Designing a minibinder against holo-[acyl-carrier-protein] synthase

The target is holo-[acyl-carrier-protein] synthase from Oceanospirillales, an enzyme that attaches the phosphopantetheine arm to acyl carrier protein. The binding site is a largely helical surface of arginines and hydrophobic side chains, bordered by a loop.

Target sequence: MTQLFADVTGILGIGTDLVQTARIAASLERFGERFARRILCKDELAEWQTHPDPVNYLAKAFAAKEAASKALGTGIAQGVSFHDFRVYRTASGAPAMMLSGGAQLLCEQQGSARMLLSLSDDAGLVQAFAILAACS

Starting binder, 78 residues: QEEEEDIEPLASTISQQIRGGTLDIFAAIPLVLEYTDENADDEAEDDLLDRVVDVAANSGPDEIRERIVSLIVDFRNQ

Backbone model:
Amino acid sequence: MTQLFADVTGILGIGTDLVQTARIAASLERFGERFARRILCKDELAEWQTHPDPVNYLAKAFAAKEAASKALGTGIAQGVSFHDFRVYRTASGAPAMMLSGGAQLLCEQQGSARMLLSLSDDAGLVQAFAILAACS
Amino acid sequence: QEEEEDIEPLASTISQQIRGGTLDIFAAIPLVLEYTDENADDEAEDDLLDRVVDVAANSGPDEIRERIVSLIVDFRNQ
């Protein structure tokens, strides 16, 4: 069993978000890909375009990025935008996140750190939980 | 036939989305997209969204509505 958090020395921030998938579905019906493009990075958008459940994919990305931005202490604001976060899956299939731009700069100000992510969905809801973890 | 833009629906929409003196970021995206041309450049729409979000985060509750209306009107008049 791999020790995924063996390098963690502390918690610098936490964030969570809850998303109703129906709200995502309604916005996708109204605006199509324009809505997705405001949230997804280019590589995420490419995955989304061929994903079997595009509403769920987008809801998870939105919730993940909102949760992560709260863990940074800013929310999506103050130089932190949706495109500063990229959600991906590790080799084991676990959700993970990479920071860039303004989010990365804020993260680096905290020293050696990384954003940890957990996602869950049930009954038309998606929940994201993010921890900004101090690492060694 | 002249095309008429009515600022009152925009102002009313923004007022409905302000809760506790702030604008929900989830609501900000449809707001931006509803009042921009579907052929608008992605970078321009992303920039407008960033500005709308920054105004909401940095403005007092009495200023948010007017400042966001101004941003959207200015964007449409370019």

All structures and binding effects here are inferred by computation, not observed in experiments. Mutations are always in the binder. Each variant is built on the best design so far and compared with it, and its mutations are kept only if it improves on that design.

Q: Binder F26 packs against target R23, I24, F35 and F62, and binder I29 against target F35, R38, I39 and F82. What does F26D+I29V do to binding?

A: It is predicted to weaken binding. D26 pairs with target R23 but leaves I24 and F35, while V29 no longer reaches target I39. Binder D24 also loses its salt bridge to that arginine. The new charge pair probably cannot repay the lost hydrophobic packing.

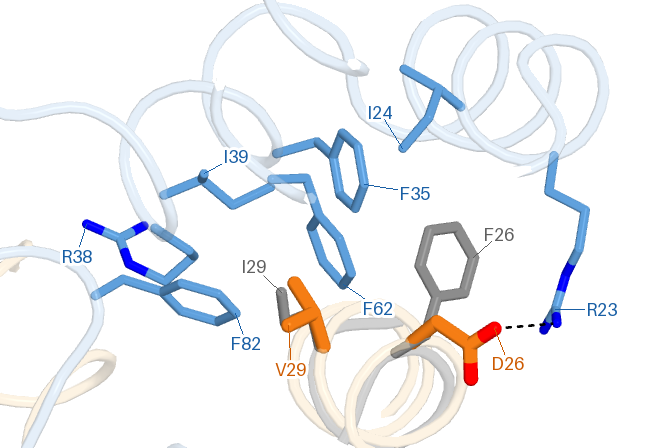
F26D+I29V near target R23, I24, F35, I39 and F62, with old side chains gray, new ones orange and target residues blue. Dashes in these pictures mark polar contacts in a single prediction; a bond that most other predictions lack is treated as absent in the text.

Q: Binder E45 packs against target R38 and forms salt bridges with it and R34. Binder D54 hydrogen-bonds to the backbone of target Q78. Predict the consequence of E45G+D54T for target engagement.

A: Probably much weaker engagement. Both new residues only graze the target. Besides the lost contacts, glycine may destabilize the binder's third helix.

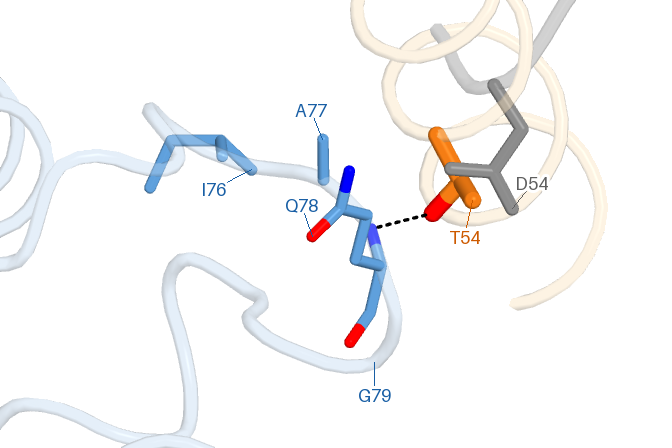
D54T beside target I76, A77, Q78 and G79.

Q: Binder I29 rests on target F35, R38, I39 and F82. Binder L33 contacts target F31, R34, F35 and R38. Evaluate I29V+L33E: better binder, worse binder, or equivalent?

A: A much worse binder is predicted, with no reliable bound arrangement. Shrinking one hydrophobic side chain and charging its neighbor likely undermines the second helix's fit against the target phenylalanines.

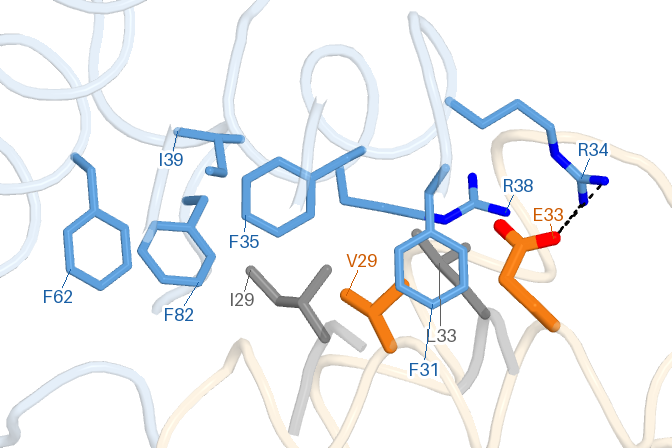
I29V+L33E among target F31, F35, R38, I39 and F82.

Q: Binder F26 sits against target R23, I24, F35 and F62. Binder E38 touches target R34, and binder D46 pairs with target R38. What does F26I+E38I+D46L do to binding?

A: Predicted binding weakens sharply, and the binder cannot be placed with confidence. Losing a flat ring, a salt bridge or both could be responsible.

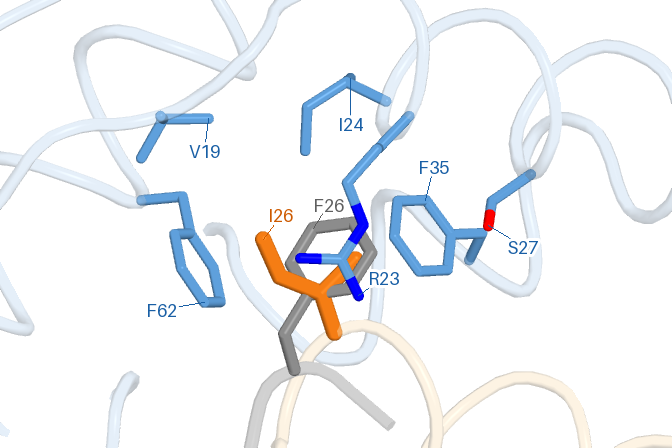
F26I near target R23, I24, F35 and F62.

Q: Binder P30, in the second helix, contacts target F31 and F35. Binder E38, in a loop, lies against target R34. Predict the consequence of P30E+E38P for target engagement.

A: Probably stronger engagement, so both mutations are kept. E30 hydrogen-bonds to target S27 and still touches F31, while P38 maintains the contact with target R34. Binder F26 now also reaches target S27. The new hydrogen bond may help, as may a stiffer loop.

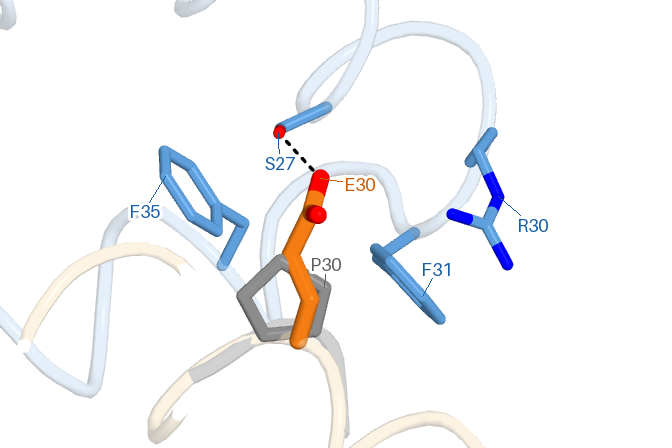
P30E beside target S27, R30, F31 and F35.

Q: Binder V52 and N58, in the third helix, make no consistent target contact. Evaluate V52A+N58T: better binder, worse binder, or equivalent?

A: A worse binder, by prediction. Neither replacement engages the target steadily, so contacts do not explain the drop.

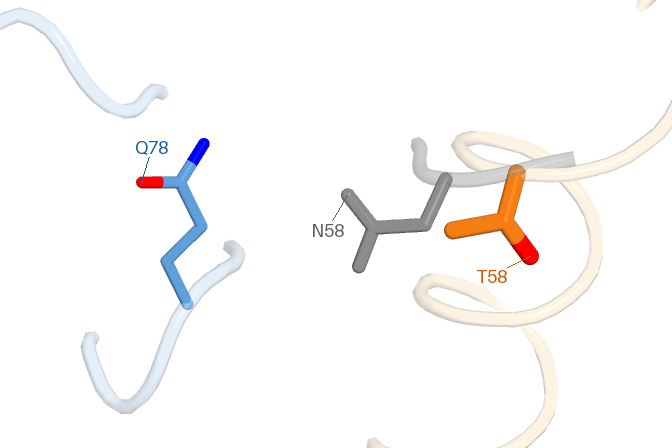
N58T near target Q78.

Q: Binder I14 has no steady target contact, F26 packs against target R23, I24, S27, F35 and F62, and binder A57 grazes target A77. What does I14L+F26H+A57Q do to binding?

A: Nothing notable; predicted binding holds steady. H26 retains the packing and hydrogen-bonds to target S27, while L14 and Q57 make little or no contact. Histidine's flat ring seems an adequate substitute for phenylalanine.

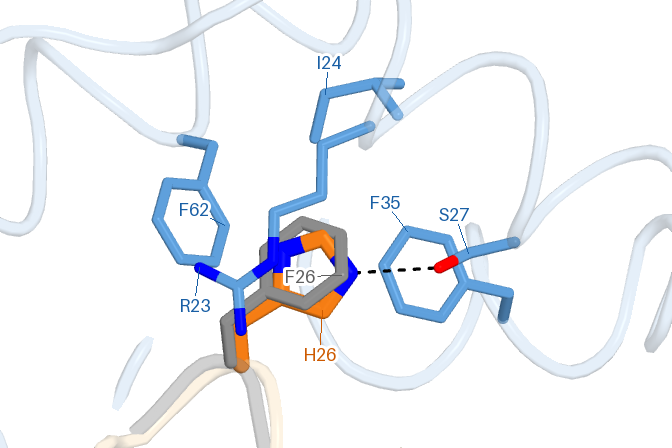
F26H among target R23, I24, S27, F35 and F62.

Q: Binder D50 and A57 only brush target S81 and A77, respectively. Predict the consequence of D50N+A57Q for target engagement.

A: Probably no change in engagement. N50 remains marginal and Q57 has no lasting contact, which suggests that these edge positions tolerate modest polar substitutions.

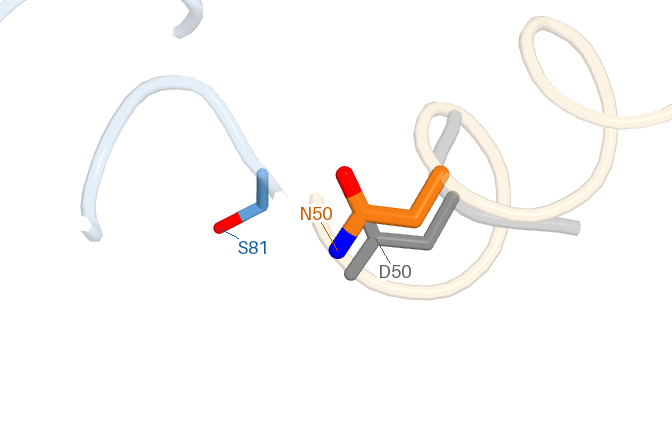
D50N beside target S81.

Q: Binder A27 grazes target R23, binder P38 rests on target R34, and binder D42 forms salt bridges with target R37 and R38. Evaluate A27Q+P38R+D42W: better binder, worse binder, or equivalent?

A: The prediction is a worse binder. Q27 stays peripheral, and the new arginine scarcely meets target R34. W42 packs against target R37 and L45 but cannot form salt bridges. Making the binder more positive likely suits this arginine-rich surface poorly.

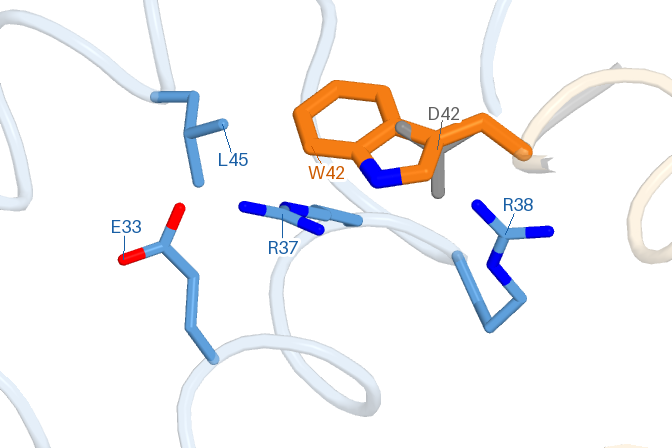
D42W near target R37, R38 and L45.

Q: Binder D24 pairs with target R23, binder E30 contacts target S27 and F31, and binder D50 brushes target S81. What does D24H+E30R+D50W do to binding?

A: It greatly weakens predicted binding, leaving no dependable model of the complex. Three acids disappear and an arginine arrives near target R30, so unfavorable charge is a plausible cause. The tryptophan's bulk may also contribute.

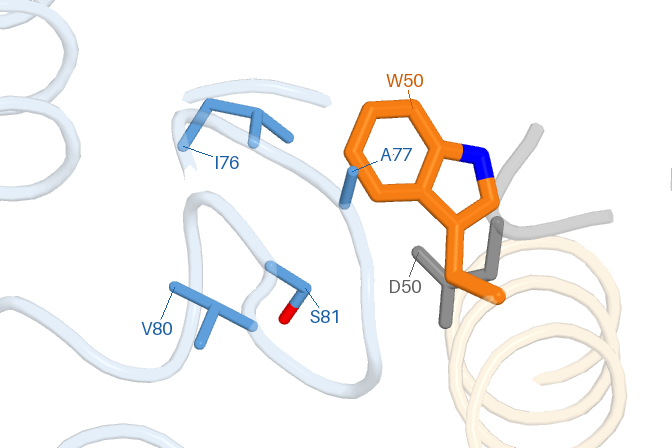
D50W near target I76, A77, V80 and S81.

Q: Binder D42 pairs with target R37 and R38, while binder D50 lies at the edge near target S81. Predict the consequence of D42E+D50S for target engagement.

A: Probably weaker engagement. E42 touches target H83 instead of the arginines, and S50 skims the target loop. Binder I29 and E45 also lose some packing. Position 42 seems to need aspartate's length as well as its charge, though the change is not tested alone.

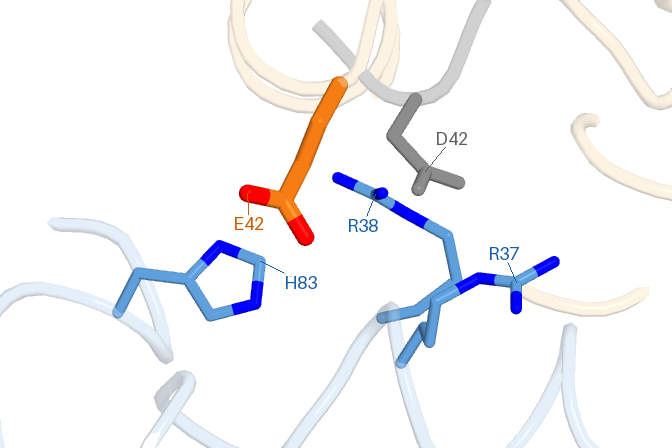
D42E near target R37, R38 and H83.

Q: Binder L31 makes no steady target contact, and A57 grazes target A77. Evaluate L31T+A57Q: better binder, worse binder, or equivalent?

A: Equivalent in predicted binding. T31 stays out of the interface, and Q57 packs against target A77 without evident benefit.

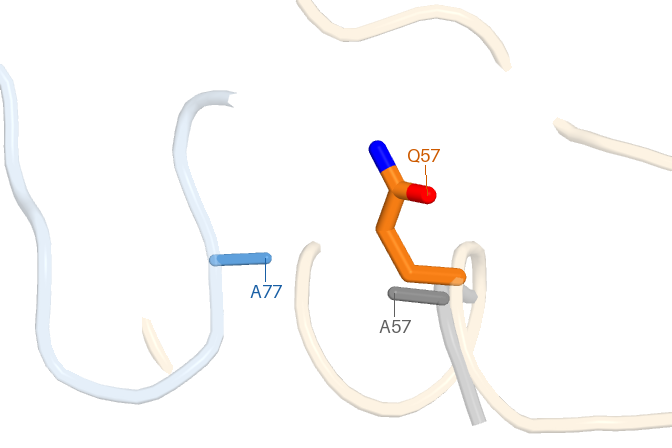
A57Q beside target A77.

Q: Binder E30 contacts target S27 and F31, binder L33 contacts target F31, R34, F35 and R38, and binder E45 pairs with target R34 and R38. What does E30Y+L33F+E45L do to binding?

A: It is expected to weaken binding greatly. Y30 and L45 hardly touch the target, while F33 loses target R38 and the backbone hydrogen bond that L33 makes to target R34. Binder I25 and I29 also shed contacts, suggesting that the bulkier residues unseat the second helix.

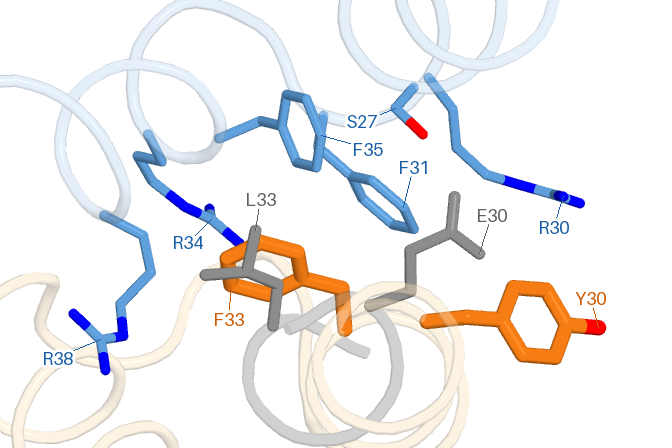
E30Y+L33F near target S27, R30, F31, R34, F35 and R38.

Q: Binder E45 packs against target R38 and pairs with it and R34. Binder L49 only brushes target R38. Predict the consequence of E45Q+L49E for target engagement.

A: Probably much weaker engagement. Q45 hydrogen-bonds to target R38 and E49 forms a salt bridge with it, but the binder sits differently. These polar contacts apparently do not compensate for the shift.

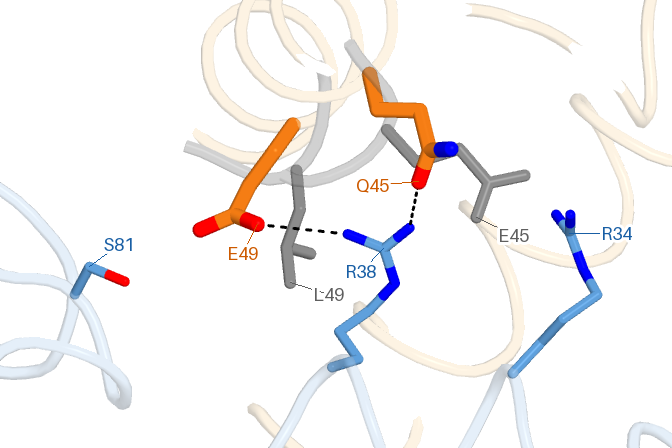
E45Q+L49E near target R34, R38 and S81.

Q: Binder R19 has no steady target contact, F26 lies against target R23, I24, S27, F35 and F62, and binder D50 grazes target S81. Evaluate R19K+F26H+D50N: better binder, worse binder, or equivalent?

A: A better binder is predicted, and all three mutations carry forward. H26 again combines packing with a hydrogen bond to target S27, while K19 and N50 add no contacts. That bond may help, but F26H and D50N each appeared earlier in neutral variants, so the source of the gain is unclear.

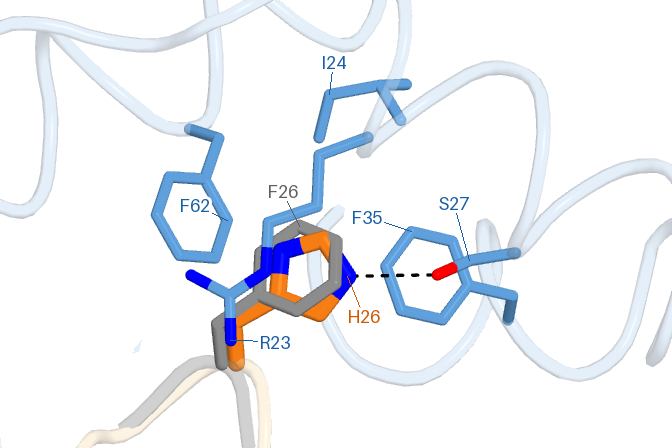
F26H beside target R23, I24, S27, F35 and F62.

Q: Binder E30 contacts target S27 and F31 and now also pairs with target R30. Binder D42 pairs with target R37 and R38, and binder N58 grazes target Q78. What does E30M+D42Y+N58H do to binding?

A: It weakens predicted binding. M30 packs against target S27, R30, F31 and F35. Y42 lies against target R37 and R38, hydrogen-bonding to the former's backbone, and H58 makes no steady contact. The added packing probably cannot replace the lost salt bridges.

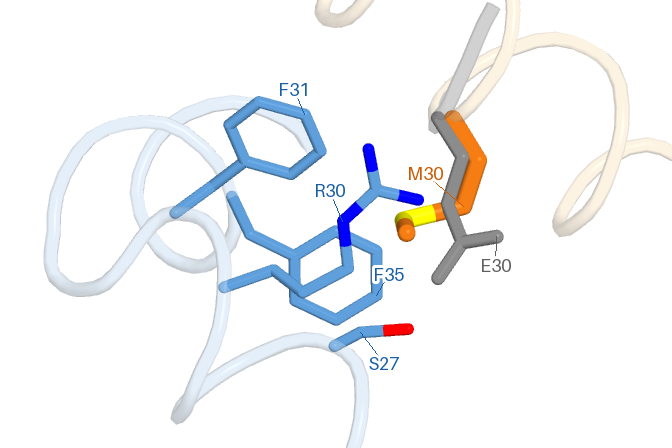
E30M among target S27, R30, F31 and F35.

Q: Binder L33 packs against target F31, R34, F35 and R38. Binder T36 hydrogen-bonds to target R34, and binder D46 pairs with target R38. Predict the consequence of L33D+T36W+D46W for target engagement.

A: Probably much weaker engagement, with no trustworthy placement of the binder. As with L33E, burying an acid against phenylalanines is likely costly, although the tryptophans may share the blame.

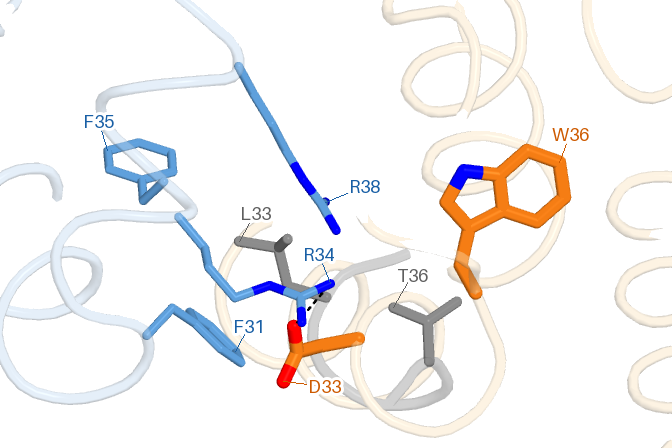
L33D+T36W near target F31, R34, F35 and R38.

Q: Binder E45 packs against target R38 and pairs with it and R34. Binder V53 skims target I76 and A77. Evaluate E45V+V53A: better binder, worse binder, or equivalent?

A: A better binder is predicted, and both mutations are kept. V45 gives up the salt bridges but still packs against target R38, while A53 stays marginal. Binder T36 loses its hydrogen bond to target R34. Glycine, leucine and glutamine at 45 all lost the packing in variants that fared poorly, so fit may matter more than charge here. No variant separates E45V from V53A, however.

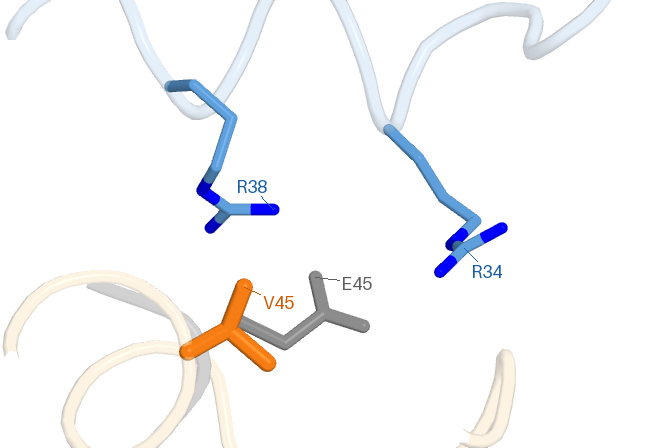
E45V beside target R34 and R38.

This last variant is the best overall, carrying R19K+F26H+P30E+E38P+E45V+D50N+V53A. It is predicted to bind far better than the starting design, with a confidently modelled interface.

Final binder: QEEEEDIEPLASTISQQIKGGTLDIHAAIELVLEYTDPNADDEAVDDLLNRVADVAANSGPDEIRERIVSLIVDFRNQ

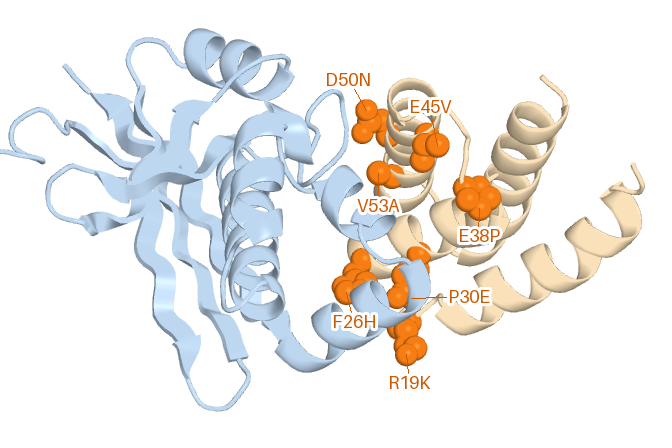
The final complex, with the target pale blue, the binder pale orange and side chains that differ from the start as orange spheres.

The predictions favor a hydrophobic center on the binder's second helix, with I25, I29 and L33 covering target F31, F35, I39, F62, I76 and F82. Binder position 26 suits a flat ring, either phenylalanine or histidine, and histidine can also hydrogen-bond to target S27.

Around that center, they favor well-placed acids: binder D24 for target R23, E30 and E34 for target R30, D42 for target R37 and R38, and D46 for target R38. Binder P38 packs against target R34, binder V45 and L49 against target R38, and binder D54 hydrogen-bonds to the target loop's backbone.

Although every variant combines mutations, the predictions argue against putting acids at binder positions 26 or 33, shortening I29, replacing D42 even with glutamate, or trading the acids that face target arginines for bulky or positive side chains.